# Replacements in a minibinder against a CGNR zinc finger protein

The target was a zinc finger CGNR domain-containing protein from Actinomycetes.

Target sequence: MSVLPSEPAPVRLMNTVWADSAGVHDDLTTPAALRDWLVTVDHRYAADVRGDPRRAELAEAKLLRDSLRRLAAFAIADPRPAAQSPVDSVDDAVAAVNWAAKQLPNAQLVIRGGRLHHDRLVPTSPARVALAALARDSIDMFTGPSATKLRACYGPGCVVYFVRSHPRREWCSETCGNRARAARDEGPA

Starting minibinder: MEEFENMSKEELIDIMNSYFKAAVEQYEGLAELIKILKMLVKRYDDEDKEFLEEQIKKYKEAQKKIEELKELYSKGNIKEFFEAFEEFKELLN

Backbone model:
């Protein structure tokens, strides 16, 4: 499910965990689901993909996602119990983001046997490159101007995050806004 | 490793130094990832738990390979170093 496709890619990754009346859902259930999701957010990945990511890369994507959600909760003091990431330490979340970002090593140009070569020192894959790009984008998001605009959606049961680019935006969607207004009309007990 | 067969010893040493630095830089990151995965294992069901434990085992094996690379590097065992480095790369795949 493509929740809030106009949001920055790191926020779109966070929102692969989302909720409806049936409960909380996770879009990243299989390597094929991760592949399909990465195609929607990363043009280089879409051009280079040759098959499904490995199960290890799915686990890495979920770790990055859950770490970003922990950092978002830290940054905005998100109290929503249903939204809480299984990564319960901000320090662990920071370490996970940094690890993912390092999986895109600096390019090295070398001369070997009189010829130019690209020196690839650490194994990589299209999925790990895409996750590294997401991790680096998230560092910029949390440390730049967008950091102050990050919001939690307080629609009943919602777990989604968004960047409030418009000062009047209170909800992630019209649906959540309608649910919130309906809940107010029923009144506090 | 055919490209290495035609290189001078000086060129091979330069490559080995670069590879060694890259491997050592991974050690701390692997330790942090293992710590995080061990905490996540406690929160997942039996099938996901087993998979994460297998990943932890592979990453611990990669750390042991880095220790092997340190030994080979310090002894100047160029051929054995590059062979061990390929094994290290496979553990990260």
């Amino acid at each position: 499910m493509s929740v809030l496709p106009s949001e920055p890619a790191p926020v779109r990754l966070m929102n692969t965990v989302w909720a409806d009346s049936a409960g909380v859902h996770d879009d990243l259930t299989t390597p094929a689901a991760l592949r399909d999701w990465l195609v929607t957010v990363d043009h280089r990945y879409a051009a280079d993909v040759r098959g499904d990511p490995r199960r290890a890369e799915l686990a890495e994507a979920k770790l990055l996602r859950d770490s970003l959600r922990r950092l978002a909760a830290f940054a905005i003091a998100d109290p929503r119990p249903a939204a809480q990431s299984p990564v319960d330490s901000v320090d662990d979340a920071v370490a996970a983001v940094n690890w993912a970002a390092k999986q895109l090593p600096n390019a090295q140009l070398v001369i070997r046997g009189g010829r130019l070569h690209h020196d690839r020192l650490v194994p990589t894959s299209p999925a790990r490159v895409a996750l590294a790009a997401l991790a680096r984008d998230s560092i910029d998001m949390f440390t730049g101007p967008s950091a102050t605009k990050l919001r939690a959606c307080y629609g009943p049961g919602c777990v989604v995050y968004f960047v409030r680019s418009h000062p009047r935006r209170e909800w992630c969607s019209e649906t959540c806004g309608n649910r919130a207004r309906a809940a107010r009309d029923e009144g506090p007990a | 490793m055919e490209e290495f067969e035609n290189m001078s010893k000086e060129e091979l040493i330069d490559i080995m130094n670069s590879y060694f630095k890259a491997a050592v830089e991974q050690y701390e990151g692997l330790a942090e990832l293992i710590k995080i995965l061990k905490m996540l294992v406690k929160r997942y069901d039996d099938e996901d738990k087993e998979f994460l434990e297998e990943q932890i085992k592979k990453y611990k094996e990669a750390q042991k390979k880095i220790e092997e690379l340190k030994e080979l590097y310090s002894k100047g065992n160029i051929k054995e170093f590059f062979e061990a480095f390929e094994e290290f790369k496979e553990l990260l795949n």

All structures, gains, losses and neutral effects below were computed, not measured.

## 1. I15Q/R43H/L92V

Binder Ile15 (helix 2) rested against target Arg112, Arg43 (helix 3) engaged target Pro86 and Asp88, and the Leu92 backbone (helix 5) hydrogen-bonded to target Arg128. The change seemed to do nothing to predicted binding, and the starting design remained the incumbent. His43 kept a hydrogen bond to Pro86 but lost the Asp88 salt bridge, while Gln15 and Val92 made little contact. The binder repositioned, and a new salt bridge from its Glu32 to target Lys102 may have compensated.

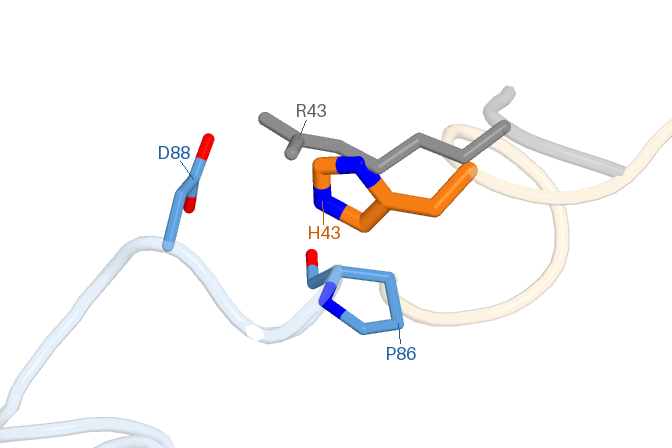
R43H near target Pro86 and Asp88, with the old side chain gray, the new one orange and target residues blue. These views use one predicted model apiece and draw its polar contacts as dashes; the text goes by what most predictions agree on, which may be fewer bonds.

## 2. E3M/G29V/K89R

Binder Glu3 (helix 1) paired with target Arg112, loop residue Gly29 grazed target Trp99, and Lys89 (helix 5) lay against target Pro123. This mutant was a weaker predicted hit than the incumbent. It could not be placed reliably, so contacts offered no explanation.

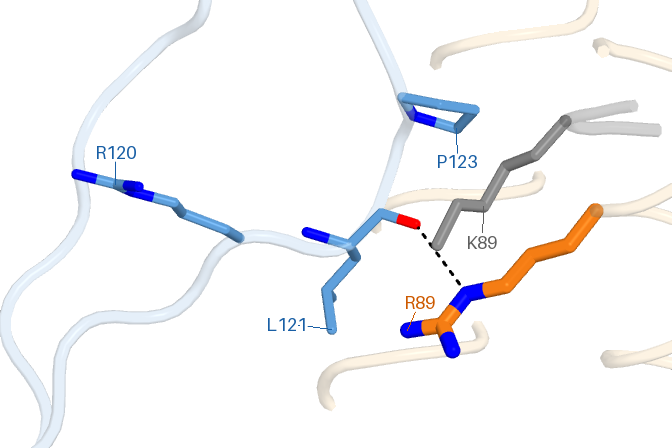
K89R near target Arg120, Leu121 and Pro123.

## 3. N6K/E28S/K89N

Binder Asn6 (helix 1) and Glu28 (loop) had no lasting contacts, while Lys89 touched target Pro123. Adding these replacements was expected to tighten binding, and the mutant became the incumbent. Lys6 and Ser28 made no stable contact, and Asn89 only brushed the target. The gain may have been indirect, as binder Asn93 formed hydrogen bonds with target Arg54 and Arg128.

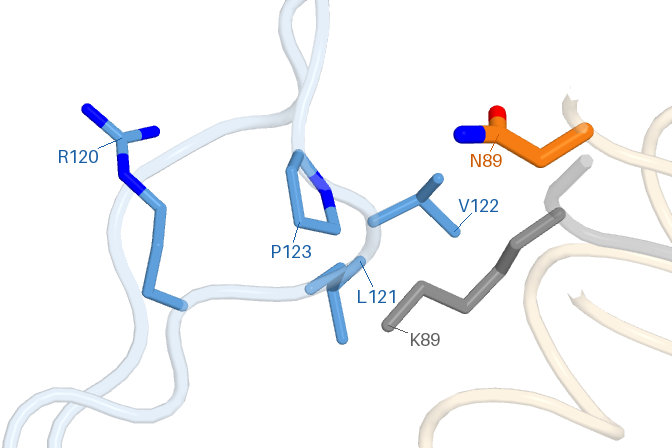
K89N near target residues Arg120 to Pro123.

## 4. L92I

Binder Leu92 held target Arg128 through a backbone hydrogen bond. The change appeared neutral in the prediction and was not kept. Ile92 made the same bond, which probably depended little on side-chain shape.

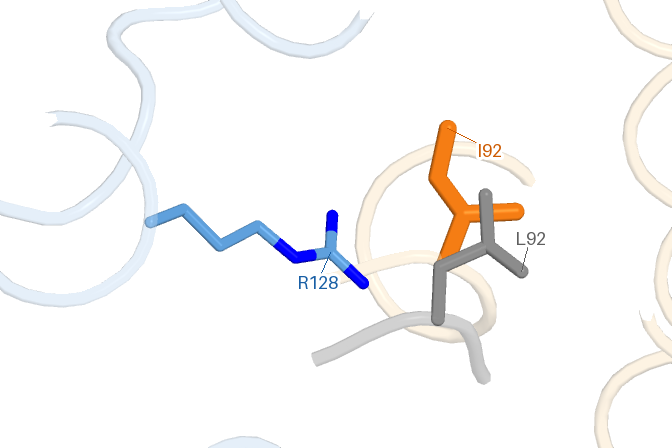
L92I near target Arg128.

## 5. Q55L

Binder Gln55 (helix 4) only skimmed target Ala56. The mutant was a far stronger predicted hit and became the incumbent. Leu55 nestled against target Ala59, Glu60 and Leu63, where a nonpolar side chain likely covered the helix surface better than an amide. The binder also resettled, bringing its Gln26 to target Gln103 and its Tyr27 to target Trp99.

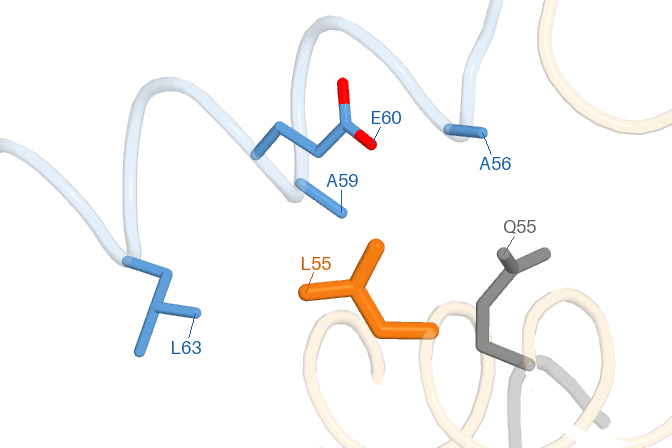
Q55L near target Ala56, Ala59, Glu60 and Leu63.

## 6. Y19L/F51E/Y59I

Binder Tyr19 (helix 2) touched target Val122. In helix 4, Phe51 covered target Ala59, Lys62 and Leu63, and Tyr59 met target Trp99 and hydrogen-bonded to Glu60. These replacements were expected to weaken binding greatly, and no dependable arrangement emerged. Losing the aromatic rings and putting a charge on a largely nonpolar patch were plausible but inseparable causes.

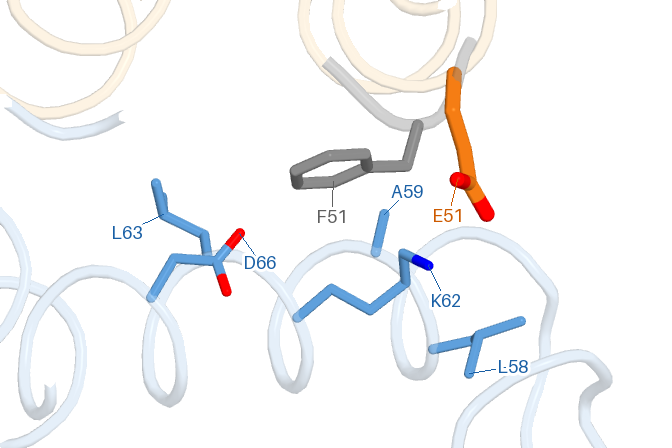
F51E, overlaid on the earlier design's pose, near target Leu58, Ala59, Lys62, Leu63 and Asp66.

## 7. Y59W

Binder Tyr59 lay against target Glu60 and Trp99, hydrogen-bonding to the former. The change seemed to hurt predicted binding badly. Trp59 touched both residues but lost the hydrogen bond, and binder Tyr27 lost its contacts with target Trp99 and Arg128. The bulkier ring, lacking a hydroxyl, probably unsettled the surrounding interface.

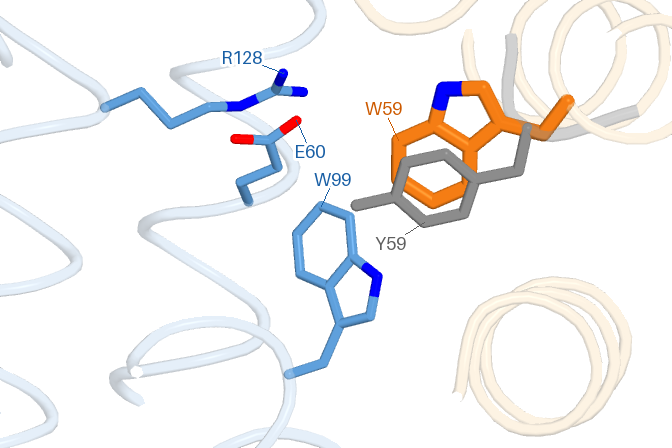
Y59W near target Glu60, Trp99 and Arg128.

## 8. E3D/S18L/Y27M

Binder Glu3 now had no stable partner. In helix 2, Ser18 hydrogen-bonded to target Asp119, and Tyr27 engaged target Trp99 and Arg128. The mutant was a far weaker predicted hit. Leu18 reached target Leu121, while Asp3 and Met27 made no lasting contact. The lost polar bonds may have contributed, but no replacement was isolated.

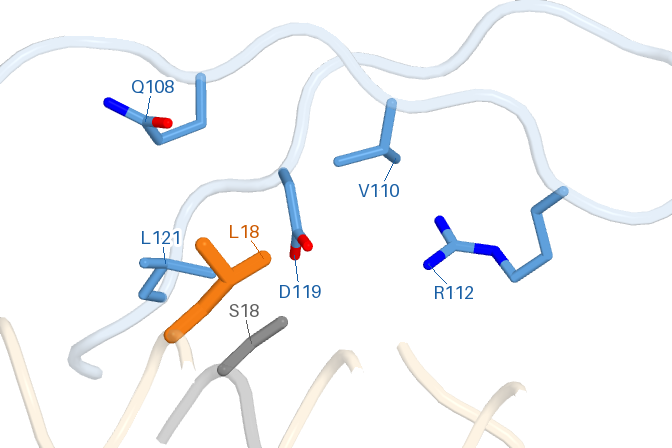
S18L near target Gln108, Val110, Arg112, Asp119 and Leu121.

## 9. S18I/L40Q/L92V

Binder Ser18 bonded to target Asp119, Leu40 (helix 3) rested on target Val87, and Leu92 now made only glancing contacts. Adding these replacements was predicted to make binding much weaker. Ile18 and Gln40 only brushed the target, although the Val92 backbone bonded to target Arg128. Ile18 may have given up a hydrogen bond for little packing, and polar Gln40 may have suited a nonpolar site poorly.

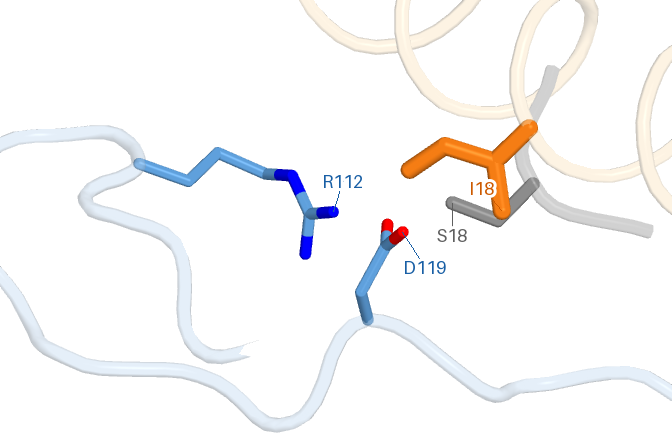
S18I near target Arg112 and Asp119.

## 10. F51V

Binder Phe51 spanned target Ala59, Lys62 and Leu63. The change appeared to hurt predicted binding. Val51 touched target Arg55 and Ala59 but no longer reached Lys62 or Leu63, suggesting that this site needed size as well as hydrophobicity.

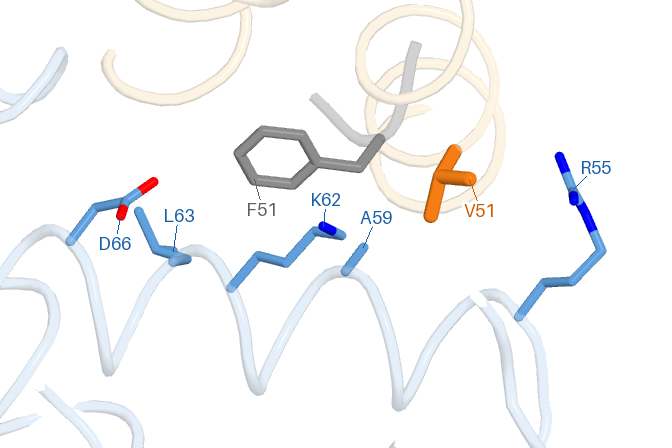
F51V near target Arg55, Ala59, Lys62, Leu63 and Asp66.

## 11. S18L/L33M/L92N

Binder Ser18 bonded to target Asp119, Leu33 (helix 3) touched target Trp99, and Leu92 lay loosely near target Arg128. The mutant was a stronger predicted hit and became the incumbent. Leu18 sat among target Val110, Arg112, His117 and Asp119, Met33 added target Ala96, and the Asn92 backbone bonded to Arg128. Binder Met7, Glu11 and Asp14 also gained contacts around target Gly113 and Arg115. Broader coverage of these strands probably helped, but S18L had also appeared in the much weaker mutant 8 and could not be credited alone.

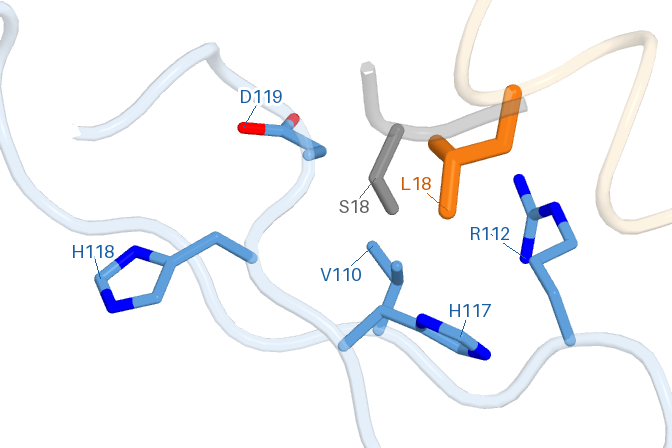
S18L near target Val110, Arg112, His117, His118 and Asp119.

## 12. A22V/Q26M/F88Y

In binder helix 2, Ala22 fitted against target Arg120 and Leu121, and Gln26 hydrogen-bonded to target Gln103. Phe88 (helix 5) grazed Leu121. Adding these replacements was expected to weaken binding. Val22 kept only Leu121, Met26 reached target Pro105 and bonded to Gln103 through its backbone, and Tyr88 made no stable contact. Added bulk may have displaced the binder, whose Met7 and Glu11 lost their contacts.

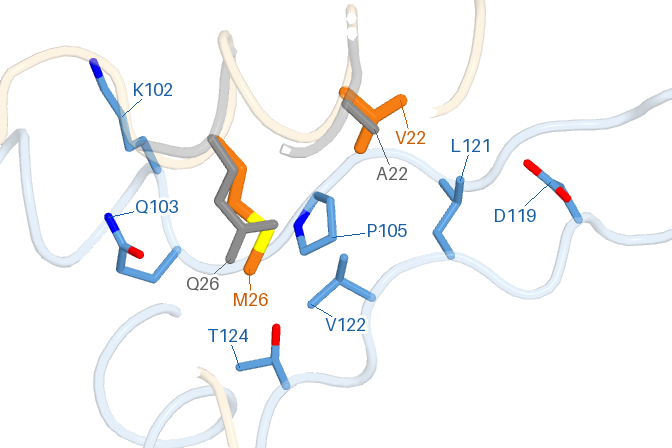
Q26M and A22V near target Lys102, Gln103, Pro105, Asp119, Leu121 and Val122.

## 13. L30Q/K58R/N89Q

Binder Leu30 (helix 3) touched target Trp99, Lys58 (helix 4) touched target Ala56, and Asn89 skimmed target Leu121. The change seemed to hurt predicted binding. Gln30 and Arg58 kept their partners, and Gln89 reached target Pro123. However, Arg58 approached the like-charged target Arg54, and binder Met7 and Glu11 again lost contact. Repulsion or the more polar neighbor for Trp99 could have contributed.

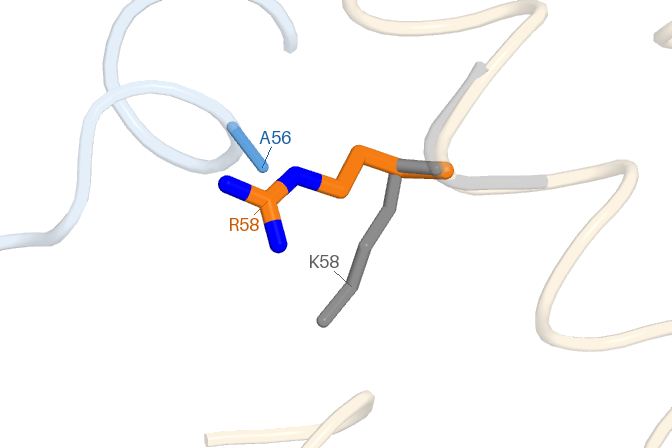
K58R near target Ala56.

## 14. D14T/L18H/Y59A

Binder Asp14 (helix 2) formed a salt bridge with target Arg112 and bonded to the Gly113 backbone. Leu18 covered the adjacent strands, and Tyr59 bonded to target Glu60 and Trp99. The mutant was a far weaker predicted hit. Thr14 and Ala59 had no lasting partners, and His18 made only light contact. Weakening both the strand and helix contacts likely explained the decline.

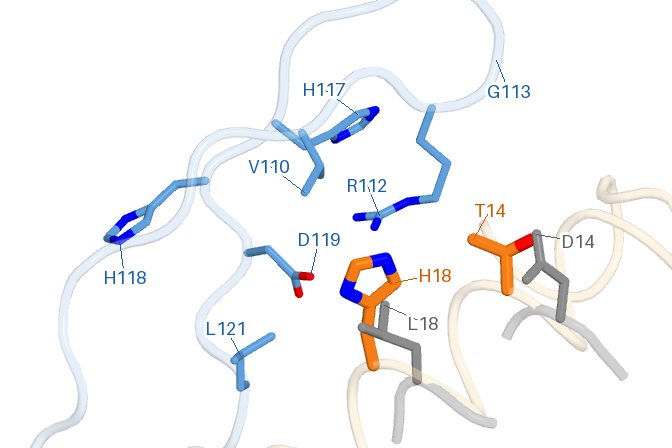
L18H and D14T near target Val110, Arg112, Gly113, His117, Asp119 and Leu121.

## 15. E11V/E25M/M33D

In binder helix 2, Glu11 touched target Gly113, and Glu25 formed a salt bridge with target Arg120. Met33 lay against target Ala96 and Trp99. These replacements were expected to make binding much weaker, and the complex could not be modelled with confidence. A carboxylate at the nonpolar site and the removal of the salt bridge were both possible causes.

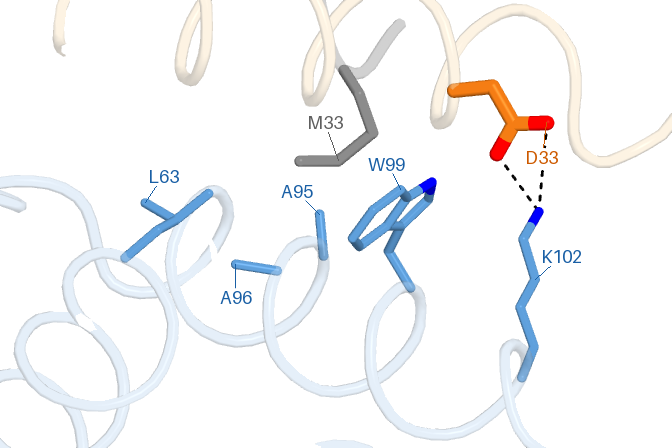
M33D near target Leu63, Ala95, Ala96, Trp99 and Lys102.

## 16. Y27M

Binder Tyr27 touched target Trp99 and Leu121 and hydrogen-bonded to Arg128. The change seemed to leave predicted binding about the same and was not kept. Met27 only brushed target Trp99 and Gln103, so the tyrosine's contacts appeared dispensable in this background. This cautioned against blaming Y27M alone for mutant 8.

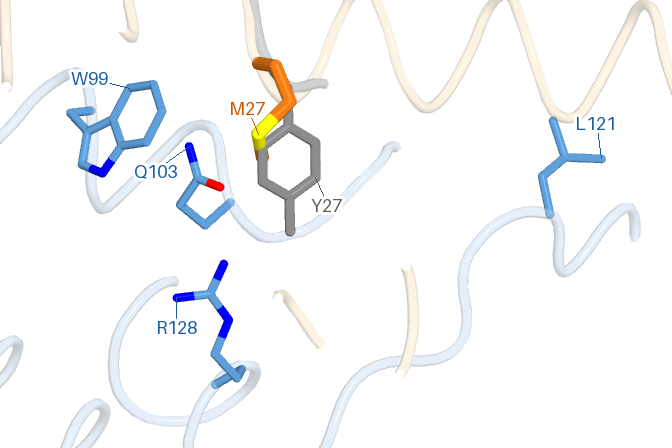
Y27M near target Trp99, Gln103, Leu121 and Arg128.

## The best design and the target's preferences

Mutant 11 was the best overall. It carried N6K/S18L/E28S/L33M/Q55L/K89N/L92N and was predicted to bind far better than the start, with a confidently modelled interface.

Final minibinder: MEEFEKMSKEELIDIMNLYFKAAVEQYSGLAEMIKILKMLVKRYDDEDKEFLEELIKKYKEAQKKIEELKELYSKGNIKEFFEAFEEFNELNN

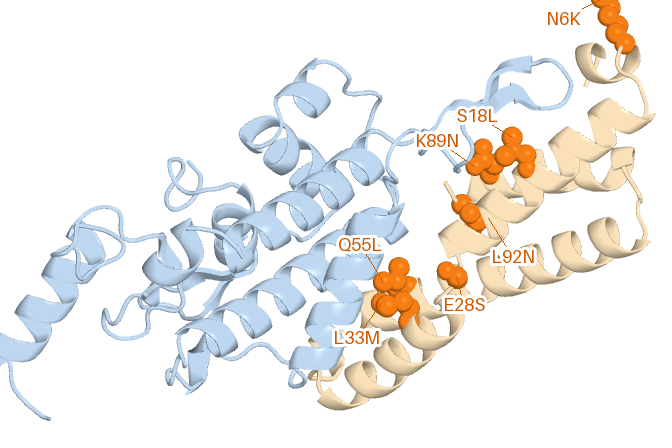
The final complex, with the target pale blue, the binder pale orange and side chains differing from the start as orange spheres.

The predictions most clearly favored three binder residues facing the target helix from Ala59 to Leu63, each tested alone. Position 55 preferred nonpolar leucine to glutamine, position 51 preferred a large phenylalanine to valine, and position 59 preferred tyrosine, able to hydrogen-bond to target Glu60, to tryptophan.

Combined replacements gave more tentative support to binder Leu18 on the target strands, Met33 beside target Trp99, Leu40 on target Val87 and a small Ala22 near target Leu121. They were also consistent with keeping acidic Asp14 and Glu25 opposite target Arg112 and Arg120. Binder positions 27 and 92 tolerated the single replacements tried.

The predictions argued against shrinking binder residue 51 or enlarging residue 59. Less firmly, they disfavored charged or polar groups at the nonpolar sites 33, 40 and 51, and an arginine close to target Arg54.